Researcher: The target is the UPF0248 protein Metus_1115 from Candidatus Verstraetearchaeota: MTTIREMLNKIKWSGEGGLGGYGIVIIHRGAPGNRRVIRGEDVKDIAPRALICSEGGEEVVIPYHRVVALIRDGRVIWDRRIKE

The starting nanobody is: QVQLQESGGGLVQAGGSLRLSCTTSGFTSFIVIGSWFRQAPGEEREFVGAIRPANGRTDYADSVKGRFTISRDNAKNTFYLQMNSLKTEDTAVYYCAATFLWDIPTLRNEGMNYWGQGTQVTVSS

The two are predicted to dock like this:
């Protein structure tokens, strides 16, 4: 069973531009569907307990439990509700 | 950010055809559904149809089935609404919309993350 952190690290070090082009979907109350997307390009570090992102020059810290999906090229490639 | 822009609206006689385009720009790789909605004066915005750009699957409101077709050109980041056999009741402002919400069973206004500004379609008798 692959954790979201393990999957993000695998993508980052794949040599194919890292997280570029990925949408990281997180819980965000008040937005449509209570979710928003973080661009993979904005992830600065895949830390032990959270993603460290930079949006608009500001640090945004996203605990992994708030990550619910990864999307690339219109396809959902990981979904939290898929038990493994 | 994602931006959507409609084009192709205008005046057309009943029974005629019109093709609308929705061009998407910005960071678009996470868009899973592109949609068309419309709003006539004094009415609520209603769903017209949708496409999943990854596999081309479409869905339509009953009122337009058989007359309207949605297609895509992923190389141009564009999806289309081909409107045939137009009726005066098709007169409305048409909006394209898009979402990354893959698991929303109803493609209504509240599920769309991004919207175009709208283009007027007027069907004259």
């Amino acid at each position: 069973m692959t954790t979201i952190r393990e999957m993000l690290n695998k993508i980052k070090w794949s040599g194919e531009g890292g997280l570029g082009g990925y949408g990281i979907v997180i819980i965000h109350r008040g937005a449509p569907g209570n979710r928003r997307v973080i661009r993979g390009e904005d992830v600065k570090d895949i830390a032990p307990r959270a993603l460290i992102c930079s949006e608009g020059g500001e640090e945004v810290v996203i605990p992994y439990h708030r990550v619910v999906a990864l999307i690339r090229d219109g396809r959902v490639i990981w979904d939290r509700r898929i038990k493994e | 950010q994602v931006q959507l822009q409609e084009s192709g609206g205008g005046l057309v006689q009943a029974g005629g055809s019109l093709r609308l385009s929705c061009t998407t720009s910005g960071f678009t790789s996470f868009i899973v559904i592109g949609s068309w909605f419309r709003q006539a004066p004094g009415e609520e915005r209603e769903f017209v149809g949708a496409i999943r750009p990854a596999n081309g699957r479409t869905d339509y409101a009953d009122s337009v089935k058989g007359r309207f077709t949605i297609s895509r050109d992923n190389a141009k980041n564009t999806f289309y609404l081909q409107m045939n056999s137009l009726k005066t009741e098709d007169t409305a402002v048409y909006y394209c919309a898009a979402t990354f919400l893959w698991d929303i069973p109803t493609l209504r206004n509240e599920g769309m993350n991004y919207w175009g500004q709208g283009t007027q379609v007027t069907v004259s008798s």

Where do they meet?

Modeller: Mostly on target strands, where hydrophobic V25, V37, A69, I71 and V76 lie among charged R35, R39 and D79. The nanobody engages them chiefly through CDR1 and CDR3. Numbering runs sequentially along each chain, not by an antibody scheme. All structures and outcomes here are computed, not measured.

Researcher: Binder F30 in CDR1 rests on target V37 and I71, and A54 in CDR2 on target R75. What do F30R and A54R do?

Modeller: The calculation strongly disfavors them, and no reliable pose emerges. Charge on a hydrophobic patch or repulsion from target R75 could be responsible.

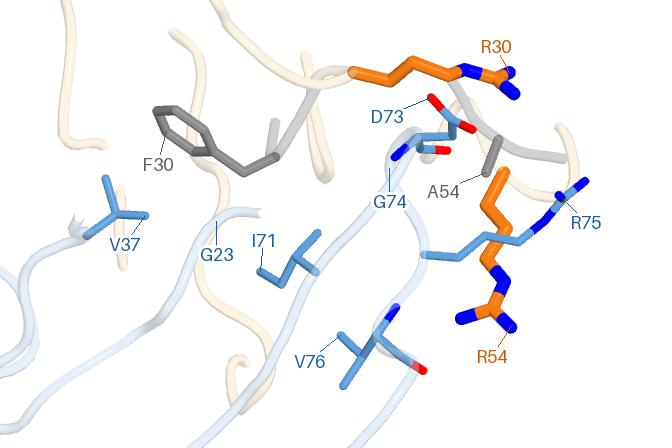
F30R and A54R overlaid on the earlier pose near target V37, I71 and R75, with old side chains gray, new ones orange and target residues blue. Only one of the repeated predictions is pictured each time, with dashes for its possible hydrogen bonds; only those that persist from model to model count as bonds in the text.

Researcher: Binder S29 hydrogen-bonds to the backbone of target G21, D73 and G74. How about S29T with A54N, beside target R75?

Modeller: This design underperforms badly in silico and cannot be placed confidently. Threonine's branch might crowd the target loops, though either mutation could be at fault.

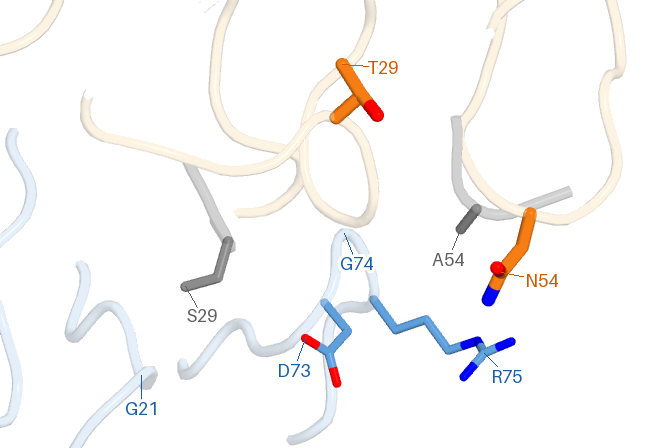
S29T and A54N on the earlier pose, near target G21, D73, G74 and R75.

Researcher: In CDR3, F100 lies against target V25, R35, R36 and V37. And F100P?

Modeller: It is predicted to be very damaging, leaving the pose uncertain. Proline removes the aromatic surface and may also distort the loop.

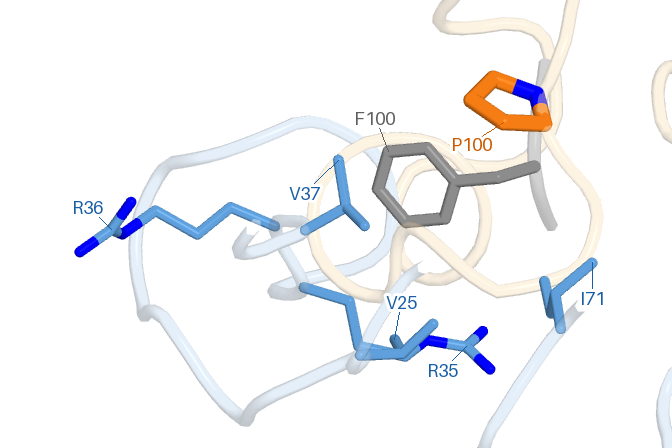
F100P on the earlier pose, near target V25, R35, R36 and V37.

Researcher: Binder W102 covers target V25, A69 and V76 and hydrogen-bonds to D79. What about W102V, with A54Y next to target R75?

Modeller: The pair is heavily disfavored, with no dependable pose. Valine probably cannot fill tryptophan's space, although the tyrosine may contribute.

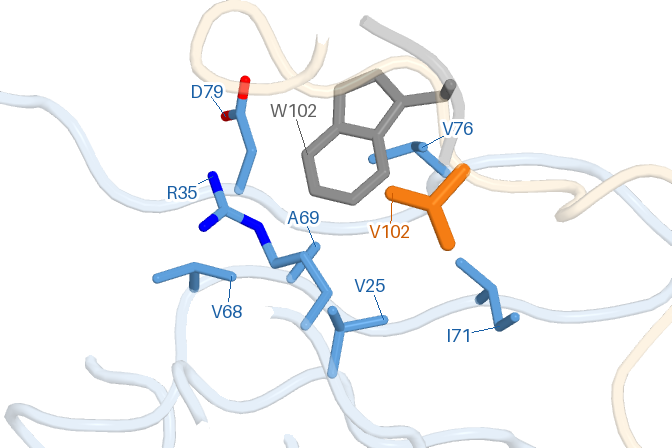
W102V with target V25, A69, V76 and D79.

Researcher: Binder I31 grazes target G74, while L101 contacts target P32, G33 and R35. How do I31L and L101H fare?

Modeller: They fall far below the start in silico. The placement is unresolved, and the two effects cannot be separated.

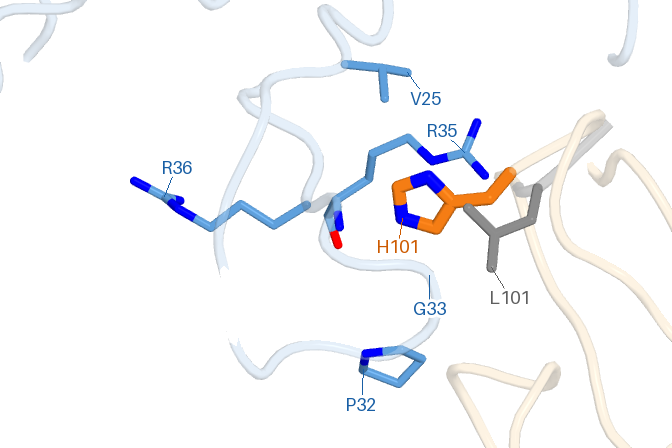
L101H on the earlier pose, near target P32, G33 and R35.

Researcher: And I31D alone, at that glancing contact with target G74?

Modeller: The calculation sharply disfavors it and settles on no pose. So slight a contact hardly explains this; perhaps isoleucine supports CDR1's shape.

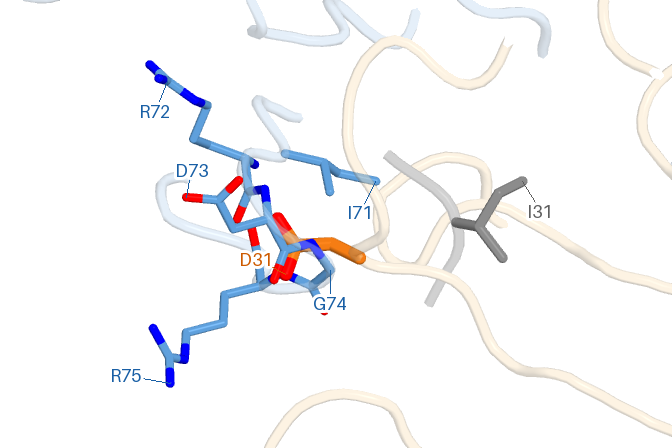
I31D on the earlier pose, near target D73, G74 and R75.

Researcher: Binder F27 leans on target G21, Y22 and R39. What if F27M accompanies L101M, beside target P32, G33 and R35?

Modeller: Severe damage is predicted, without a trustworthy pose. Flexible methionines may fit less snugly. The starting design remains the current lead.

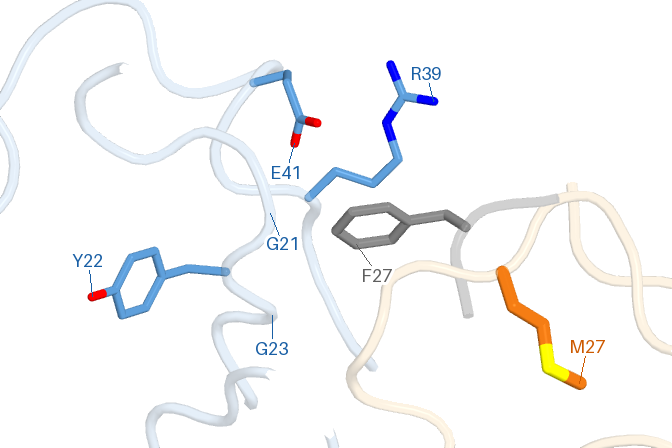
F27M on the earlier pose, near target G21, Y22 and R39.

Researcher: P53 in CDR2 has no lasting target contact. What does P53V do?

Modeller: It outperforms the start by a wide margin in silico and becomes the current lead. V53 touches target G74, while binder D103 stops packing against target R81. The new contact or a freer backbone may explain the gain.

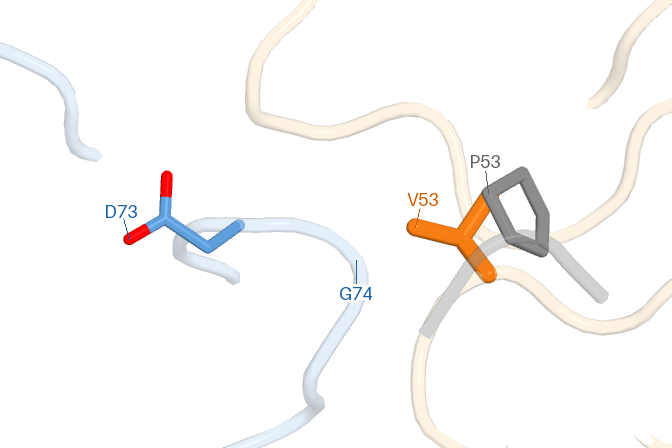
P53V with target D73 and G74.

Researcher: Neither L107 nor G111 in CDR3 steadily touches the target. What about adding L107D and G111L?

Modeller: The calculation favors the pair, so both join P53V in the current lead. D107 makes no steady contact, L111 brushes target P32 and G33, and binder F30 gains target G23. These small changes do not reveal which mutation helps.

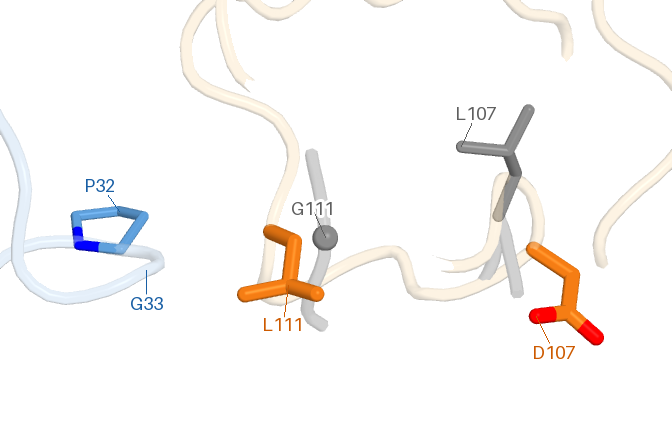
L107D and G111L with target P32 and G33.

Researcher: Binder F27 now rests on target R39, and L101 on target P32 and R35. How do F27E and L101R compare?

Modeller: They greatly underperform the current lead in silico. E27 forms a salt bridge with target R39. R101 hydrogen-bonds to the target G33 backbone but brings positive charge beside target R35. Binder D103 loses its salt bridge to that arginine, and W102 loses target V25. Repulsion plausibly outweighs the new bonds.

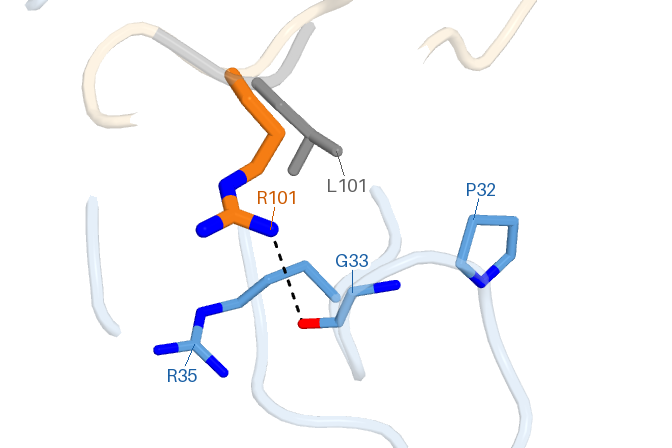
L101R with target P32, G33 and R35.

Researcher: Binder F30 contacts target G23, V37 and I71, and W102 contacts target V25, A69, V76 and D79. And F30L with W102Y?

Modeller: That is predicted to be highly damaging, and the pose becomes uncertain. One or both smaller side chains may cover too little hydrophobic surface.

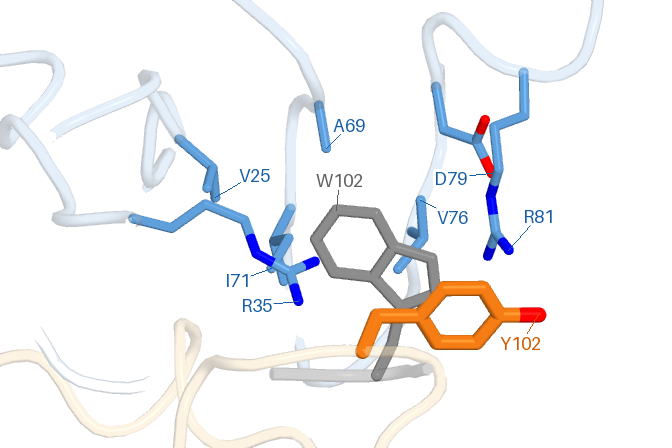
W102Y on the earlier pose, near target V25, A69, V76 and D79.

Researcher: What about S29W and I31S, where the serine bonds to target G21, D73 and G74 and the isoleucine skims G74?

Modeller: The design is strongly disfavored, with no convincing placement. Tryptophan may not fit serine's niche, or losing isoleucine may unsettle CDR1.

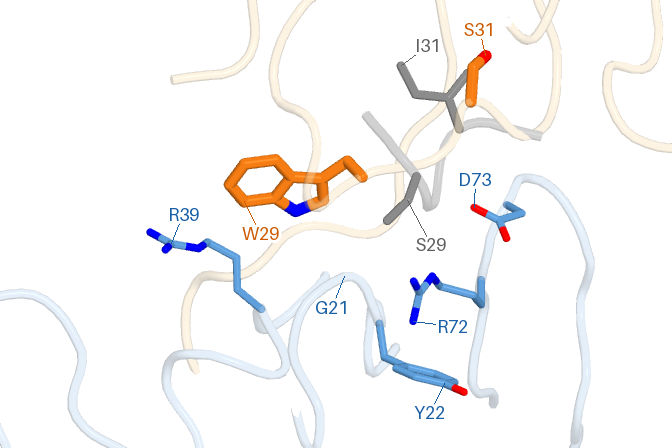
S29W and I31S on the earlier pose, near target G21, R72 and D73.

Researcher: Binder F27 sits against target R39, while N109 in CDR3 has no stable target contact. What follows from F27D and N109P?

Modeller: Together they are predicted to be advantageous, and both enter the current lead. D27 forms a salt bridge with target R39, despite nearby target E41, and P109 makes no steady contact. Binder F30 trades target I71 for Y22 and R39, and binder V32 loses target G74. Charge pairing may help, as may a stiffer CDR3. The earlier E27 makes the same bridge, so that alone guarantees nothing.

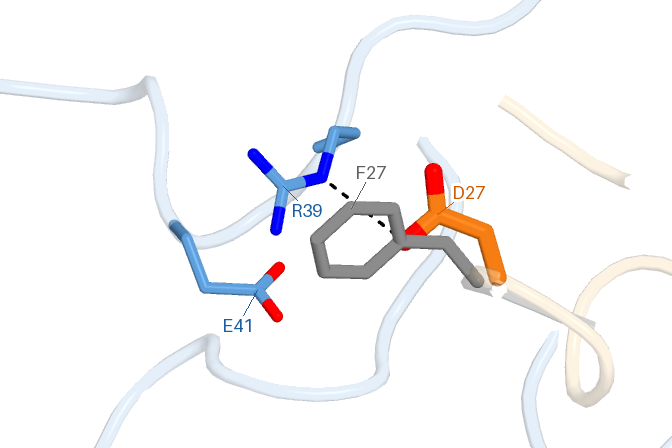
F27D with target R39 and E41.

Researcher: Binder S29 still bonds to target G21, D73 and G74, and F100 spans target V25 and R35 through V37. How about S29R with F100Y?

Modeller: This design underperforms in silico. R29 keeps the backbone-to-backbone bonds and forms a salt bridge with target D73, but loses the G21 bond and approaches positive target R72. Y100 hydrogen-bonds to the target R35 backbone but leaves V25. The new polar contacts apparently fail to repay those losses.

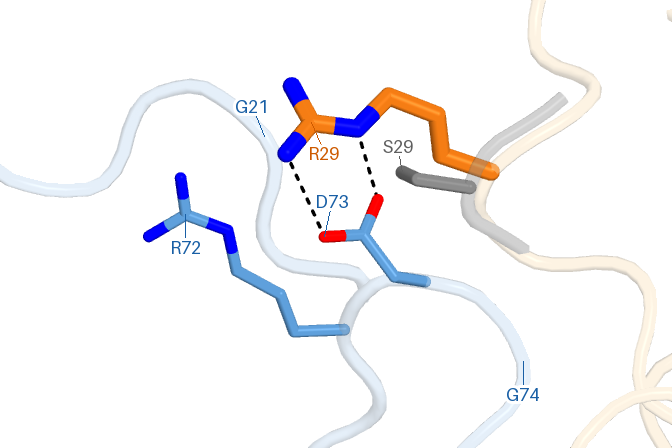
S29R with target G21, R72, D73 and G74.

Researcher: And F100W alone, on that same patch of target V25, R35, R36 and V37?

Modeller: The calculation disfavors it. W100 keeps those contacts except R35, while binder L101 picks up target G33. The larger ring probably fits less well along the arginine.

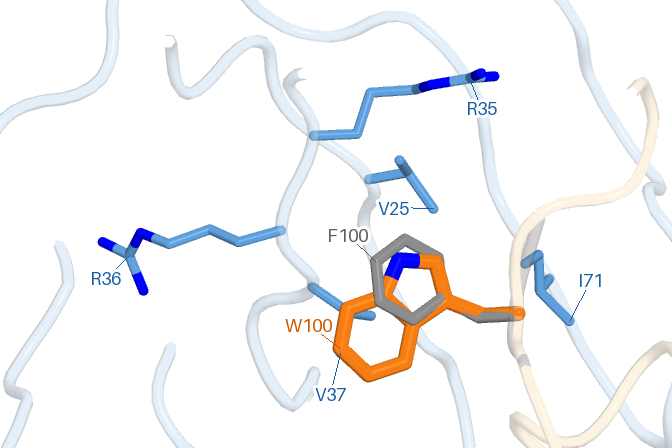
F100W with target V25, R35, R36 and V37.

Researcher: Binder F30 now nestles against target Y22, G23, V37 and R39. What does F30R do by itself?

Modeller: It is predicted to be severely damaging, and no reliable pose remains. Arginine likely sacrifices ring packing while putting like charge near target R39.

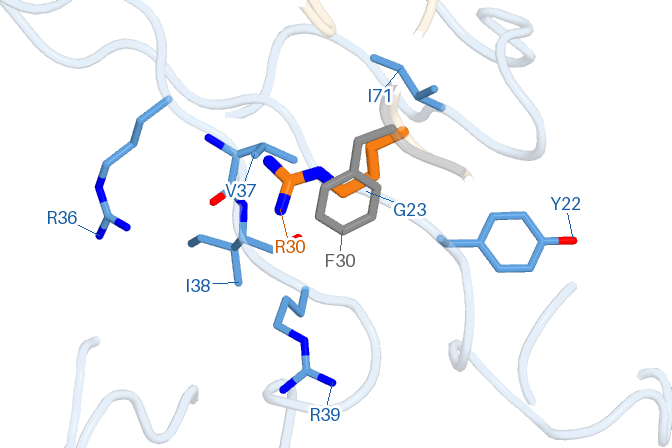
F30R on the earlier pose, near target Y22, G23, V37 and R39.

Researcher: Which design ranks highest overall?

Modeller: The one carrying F27D, P53V, L107D, N109P and G111L, which far outperforms the start in silico and has a confidently predicted interface: QVQLQESGGGLVQAGGSLRLSCTTSGDTSFIVIGSWFRQAPGEEREFVGAIRVANGRTDYADSVKGRFTISRDNAKNTFYLQMNSLKTEDTAVYYCAATFLWDIPTDRPELMNYWGQGTQVTVSS

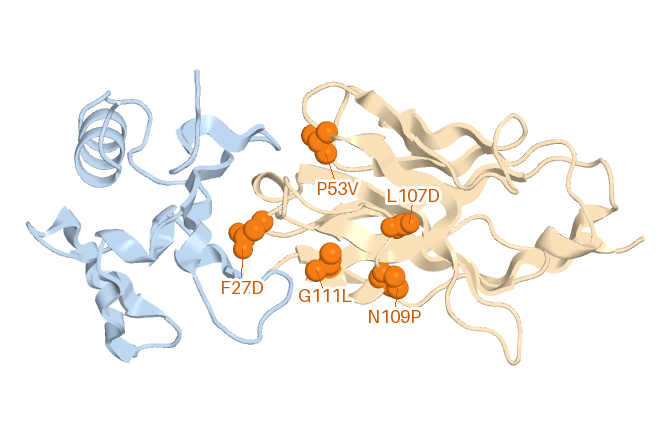
The whole complex, with the target pale blue, the binder pale orange and side chains that differ from the start as orange spheres.

Researcher: What does this target want from a binder?

Modeller: The predictions favor aromatic side chains on its strands: phenylalanine at binder positions 30 and 100, and tryptophan at 102, hydrogen-bonded to target D79. Around them, they favor small S29 bonding to the target loops, valine at 53 against target G74, and retention of hydrophobic I31 and L101. Acidic binder residues at 27 and 103 pair with target R39 and R35.

Single mutations argue against arginine at 30, aspartate at 31, and proline or tryptophan at 100. Evidence for 27, 29, 101 and 102 comes only from paired mutations, so it is less certain, but the predictions suggest avoiding bulk at 29, a smaller residue at 102, and positive charge beside the target's arginines.